A tryptophan sat near one end of the binding site, its broad indole ring offering a landing place on a helical surface otherwise rich in charged and polar side chains. It belonged to our target, a phage tail protein from Pseudomonadota.

The target sequence: MKVEKRTIDALADSLAFHAYHFPGTTCTVAIAVMPDGFVAGTGKSACIDPAQFNSDTGYDIAVENARTDAVNRLWEMEGYRLKQAAKQNTL

The starting design, a 94-residue minibinder: SLEEEAEELIDVLKRTLRALERARERSSGEDDFDIERMIYQFEDRIERLEDALEAFKEDPDSSSLAMLGNLVFKAISLLSKNRGFLERVILANQ

Predicted starting complex, target first:
Amino acid sequence: MKVEKRTIDALADSLAFHAYHFPGTTCTVAIAVMPDGFVAGTGKSACIDPAQFNSDTGYDIAVENARTDAVNRLWEMEGYRLKQAAKQNTL
Amino acid sequence: SLEEEAEELIDVLKRTLRALERARERSSGEDDFDIERMIYQFEDRIERLEDALEAFKEDPDSSSLAMLGNLVFKAISLLSKNRGFLERVILANQ
């Protein structure tokens, strides 16, 4: 049983991102979503110094963090899927 | 500087990646999934850190600096979070 890199690459490439900046804060939160609507990952950004806040930068960082989080979860989910498929051959 | 730190970190990540690839070749199968997952994470991290470093060198502003800092922090976290696993599969084979 082996998870293929190209399978993970394809899943990651399919992700769409949505982000929201919470007004009155430096916090932006993003989700990474599969084509079917499943949320595979989340990420956030925040700036300690409010004077350094830039909403576009916050968006980009939150998305980058959501992508990384989603890739971790995709590996786990694909590993589980293959394990279940192999189990059907023994039942 | 953050730029110098990023360059040193990329070098560390690349050396660790090569060690993981050697561990994969020597693996008895028990760690195969975790080694492959780690190789993927290191390859992805190197690529994104190199892209952010290059973007910062081409246009050093607060935005490119913030992204580079984020990715440096994430790379350090990857190494520290997985220290035990990396020591077990890499150093135990050497």

All structures here were predicted, and every effect on binding was computed from them, not measured.

That tryptophan was W75. The binder's second helix lay across it, while the third helix ran along target residues T57 to N65. Each candidate was built on the current lead, initially the starting design. Mutations always refer to the binder, and the residues they touch to the target.

## Candidate 1

The binder was changed by E36K+M67L. E36 had rested on target W75, and M67 on D60, I61 and E64. What followed was a large predicted impairment of binding. No reliable complex emerged, so contacts could not tell us whether the charge reversal or the branched leucine was responsible.

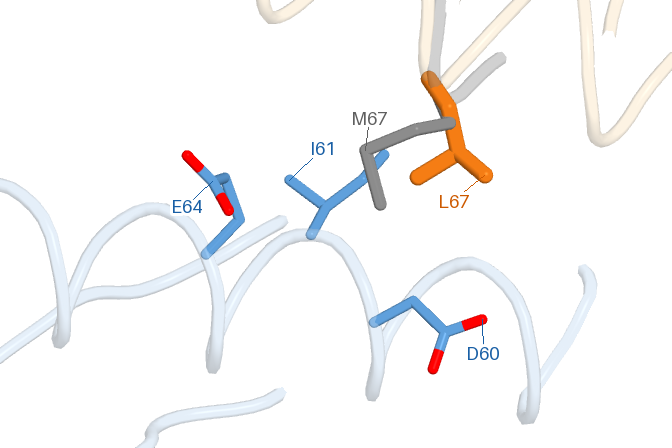
M67L beside target D60, I61 and E64, with the old side chain gray, the new one orange and target residues blue, as in all the close-ups. These views use one predicted model apiece and draw its polar contacts as dashes; the text counts only contacts that most of the models share.

## Candidate 2

Next came Y40F+M67F. Y40 had nestled among target K5, I8, V71 and W75 and hydrogen-bonded to D9, while M67 lay against D60, I61 and E64. The result was a looser predicted binder than the current lead. Both phenylalanines kept those neighbors, but the bond to D9 vanished with the hydroxyl, and binder K74 left N65. The missing hydrogen bond was one plausible cost.

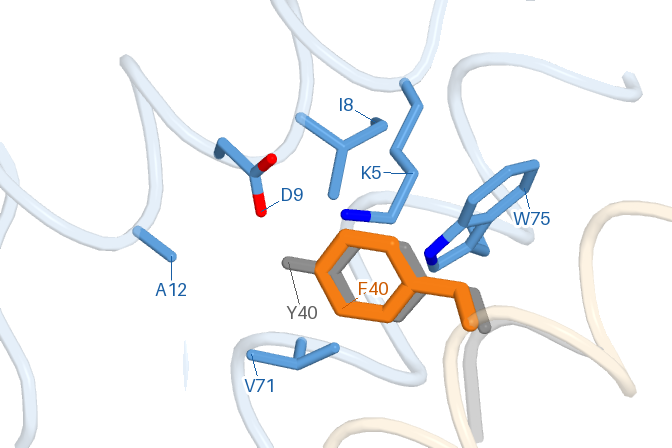
Y40F among target K5, I8, D9, V71 and W75.

## Candidate 3

In R37Y+R45N+M67Q, the original R37 had covered target W75 and formed a salt bridge with E76, R45 had grazed T68, and M67 had met D60, I61 and E64. Predicted affinity stood far below that of the current lead. The binder could not be placed with confidence. Removing two positive charges opposite an acidic surface may have hurt.

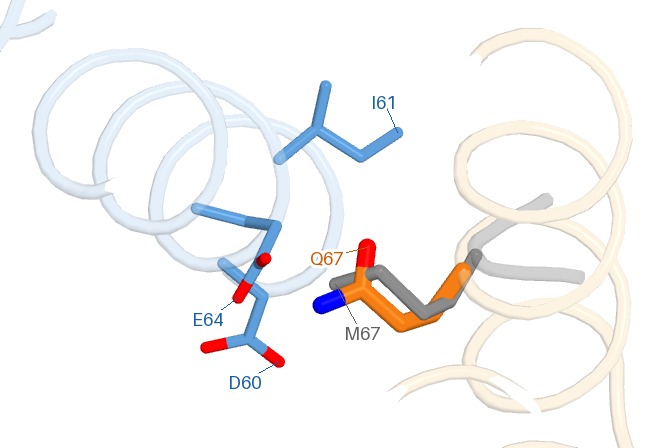
M67Q near target D60, I61 and E64.

## Candidate 4

R37K+M67K+K74N replaced the arginine on target W75 and E76, the methionine on D60, I61 and E64, and a lysine leaning on N65. This was probably a better binder, and it became the current lead. K37 kept both partners and added N72, K67 formed a salt bridge with D60, and N74 hydrogen-bonded to N65. Giving the target's aspartate a countercharge likely helped, though the three mutations shared the credit.

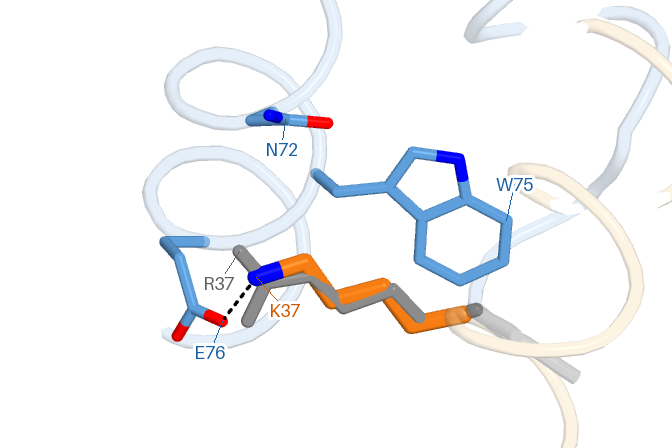
R37K with target N72, W75 and E76.

## Candidate 5

We then had E36Q+K37L. Both old residues had touched target W75, and K37 also reached N72 and paired with E76. The predicted consequence was severely impaired binding, with no trustworthy pose. Leucine could offer the indole a greasy surface but could offer E76 no charge, which may have mattered.

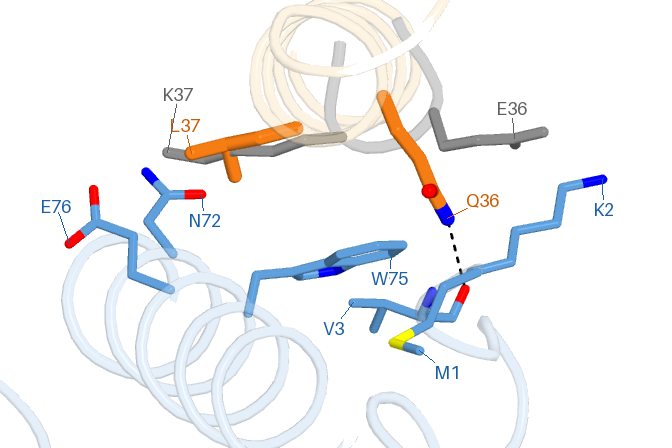
E36Q and K37L near target K2, N72, W75 and E76.

## Candidate 6

E36P+K37V+N74H altered the same pair over target W75, including the partner of E76, plus the asparagine bonded to N65. It was modelled as a much looser binder than the current lead. No convincing arrangement was found. Proline disrupts a helix's backbone hydrogen bonds and valine is a poor helix former, so the helix itself may have suffered.

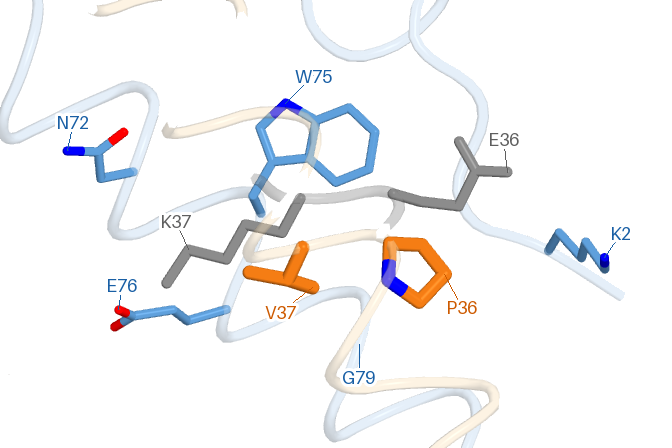
E36P and K37V near target K2, N72, W75 and E76.

## Candidate 7

F33L+Y40H+R45K changed two aromatics and an arginine. F33 had covered target V3, W75, E76 and G79, Y40 had filled the patch around I8 and V71, and R45 had brushed T68. Expected affinity fell well below the current lead's. The pose was uncertain, but shrinking both aromatics plausibly weakened the packing around W75.

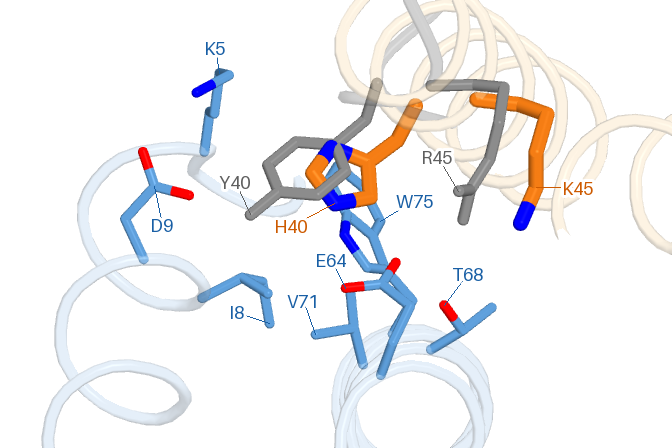
Y40H and R45K with target K5, I8, D9, E64, T68, V71 and W75.

## Candidate 8

F33K+Y40K+R48K put lysines in place of the two rings flanking target W75 and of an arginine that paired with E64 close to target R67. This was probably a far worse binder. No dependable complex was predicted. Charges on the site's most hydrophobic patch, one near target K5, were a likely liability.

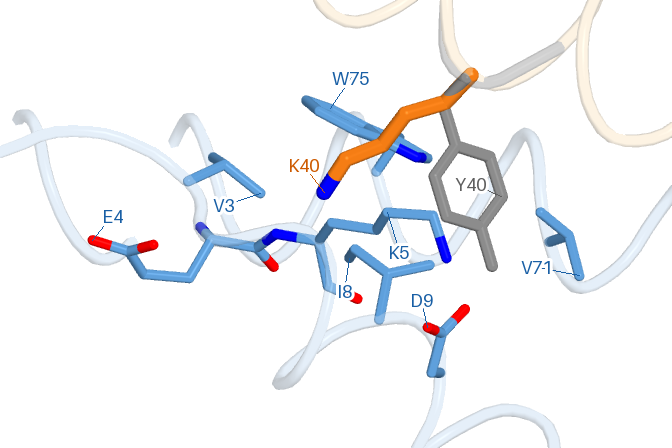
Y40K, laid onto the earlier design's pose, among target K5, I8, D9, V71 and W75.

## Candidate 9

The mutations Y40F+R48T+N74H removed groups that had bonded to target D9, E64 and N65, respectively. A large loss of binding was predicted. Without a credible pose the cause stayed open, although giving up several polar links at once could explain it.

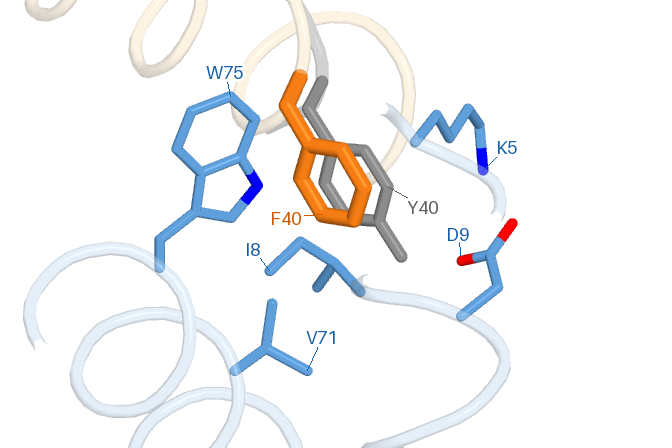
Y40F beside target K5, I8, D9, V71 and W75.

## Candidate 10

With E36D+Q41M, the residues exchanged were a glutamate lying on target W75 and a glutamine hydrogen-bonded to N72. The model gave a tighter binder than the current lead, and both mutations were carried forward. D36 only skimmed K2 and W75, whereas M41 settled against V71 and N72. Extending the hydrophobic patch may have outweighed the lost hydrogen bond and a new proximity between binder D34 and the like-charged target E76.

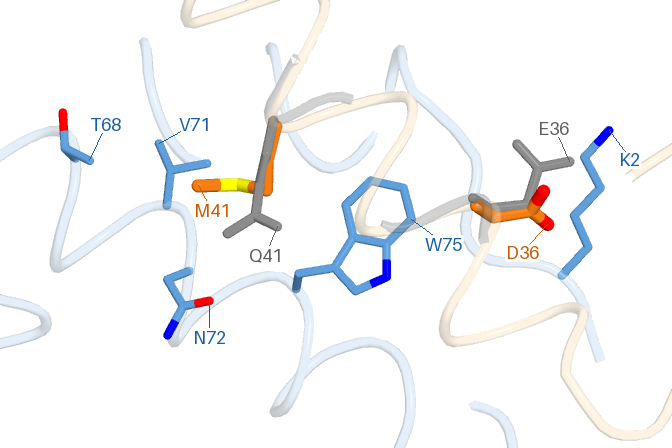
Q41M and E36D with target K2, T68, V71, N72 and W75.

## Candidate 11

For K37E+L71A, the outgoing lysine had engaged target N72, W75 and E76, and the leucine had leaned on E64. Computed affinity lay far beneath that of the current lead. The binder found no secure placement. A glutamate facing E76 would turn attraction into repulsion, and alanine would leave less to pack on E64.

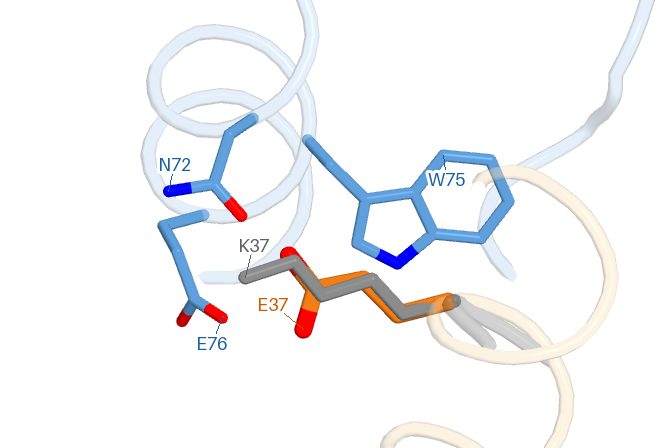
K37E, laid onto the earlier design's pose, facing target N72, W75 and E76.

## Candidate 12

S63L+N74E replaced two hydrogen-bonding residues, the partners of target T57 and N65. The likely result was a much weaker binder. L63 merely packed against T57, E74 hardly reached N65, and binder M41 slipped off N72. Both hydrogen bonds were gone, and an extra acid near target E64 may have added to the cost.

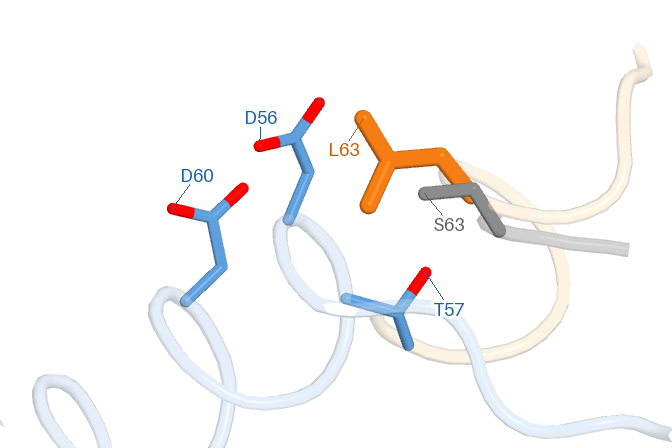
S63L near target D56, T57 and D60.

## Candidate 13

The binder was next changed by L71Q+N74L. L71 had pressed on target E64, and N74 had hydrogen-bonded to N65. Binding was predicted to improve, making this the current lead. Q71 now hydrogen-bonded to E64, while L74 only grazed E64, N65 and T68. An amide probably suited the carboxylate better than leucine had, and the bond from position 74 to N65 appeared dispensable in this combination.

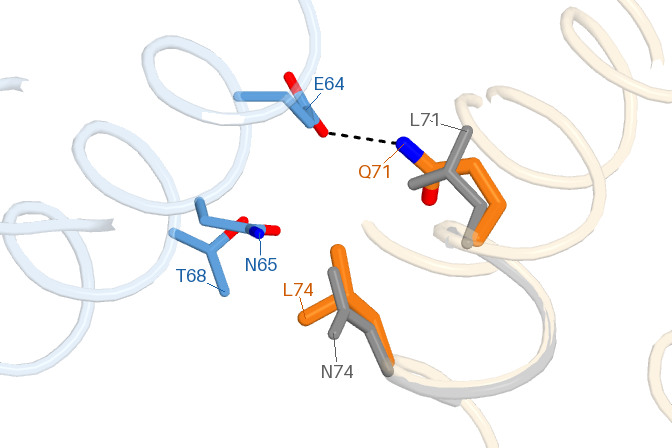
L71Q and N74L with target E64, N65 and T68.

## Candidate 14

D44G+R45F+Q71F acted on a polar network. In the current lead, D44 paired with target R67, R45 paired with E64 and hydrogen-bonded to T68, and Q71 bonded to E64. This came out as a far looser predicted binder. G44 made no lasting contact, F45 simply lay on T68 and F71 on E64, and binder M41 and R48 lost some packing. Rings apparently could not substitute for those polar bonds, and glycine may have loosened the helix.

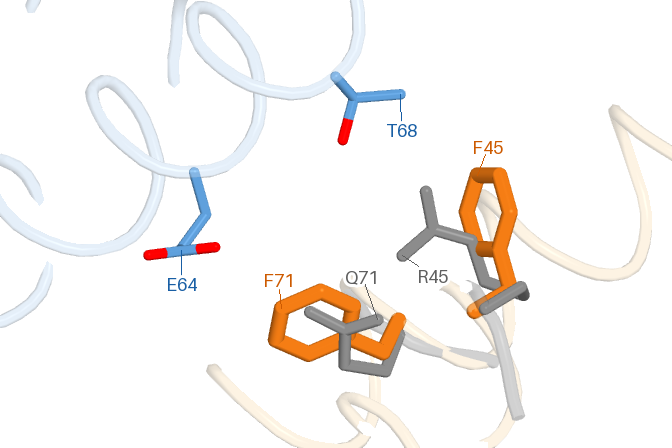
R45F and Q71F against target E64 and T68.

## Candidate 15

R48W+K67L replaced the salt-bridge partners of target E64 and D60. R48 had also lain close to target R67, and K67 on I61. Predicted affinity stood below the current lead's. W48 packed on target R67, L67 made only glancing contacts, and binder R45 lost its bridge to E64, although N70 gained a hydrogen bond there. Relieving the arginine pair's repulsion seemingly did not repay the lost salt bridges.

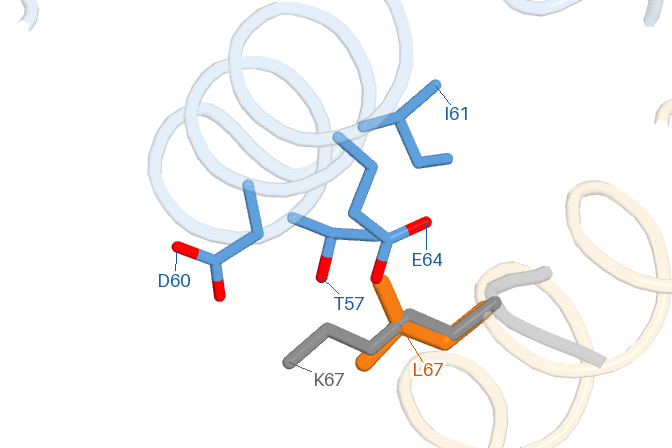
L67 from K67L beside target T57, D60, I61 and E64.

## Candidate 16

In F33A+L74I, the phenylalanine had spanned target V3, W75, E76 and G79, and the leucine had lightly touched E64, N65 and T68. This was probably a worse binder. I74 kept the same faint contacts, but A33 scarcely reached W75, and binder R48 lost packing on E64. The missing ring seemed the likelier cause.

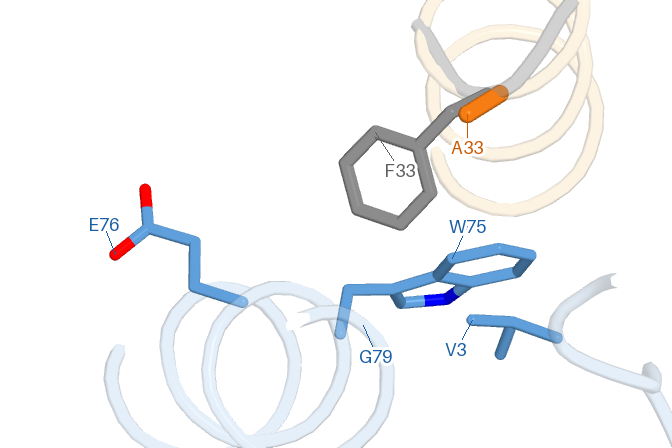
F33A with target V3, W75, E76 and G79.

## What the target wanted

The best design overall was candidate 13, carrying E36D+R37K+Q41M+M67K+L71Q+K74L. It was predicted to bind far better than the start, with a confidently modelled interface.

Its sequence: SLEEEAEELIDVLKRTLRALERARERSSGEDDFDIDKMIYMFEDRIERLEDALEAFKEDPDSSSLAKLGNQVFLAISLLSKNRGFLERVILANQ

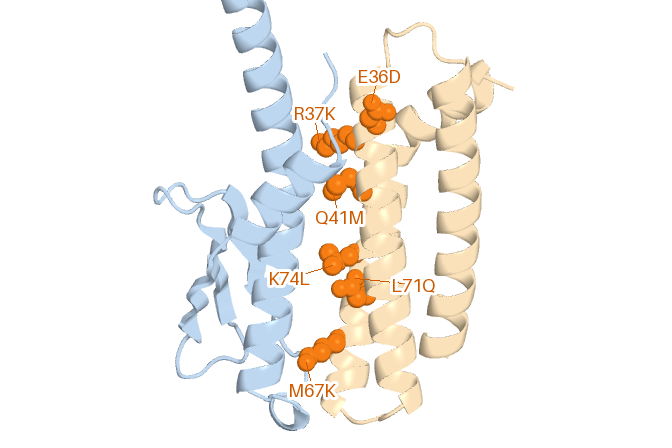
The whole final complex, with the target pale blue, the binder pale orange and side chains that differ from the start as orange spheres.

Because mutations always came in groups, each single-position preference was an inference. Around target W75 and V71, the predictions favored hydrophobic cover from binder F33, Y40 and M41, with the tyrosine hydroxyl reaching target D9. Beside them, they favored a long, positive side chain at binder position 37, lying over W75 and pairing with E76.

Along the rest of the site, they favored matched charges and hydrogen bonds. Binder K67 paired with target D60, binder R45, R48 and Q71 surrounded target E64, and binder D44 answered target R67. Binder S63 and N70 bonded to target T57 and N65, while position 74 accepted either asparagine or leucine.

The predictions argued against shrinking or charging the binder's two aromatics, removing the positive charge at 37, trading the partners of target D60 and E64 for hydrophobic residues, and putting proline or glycine into the binder's second helix.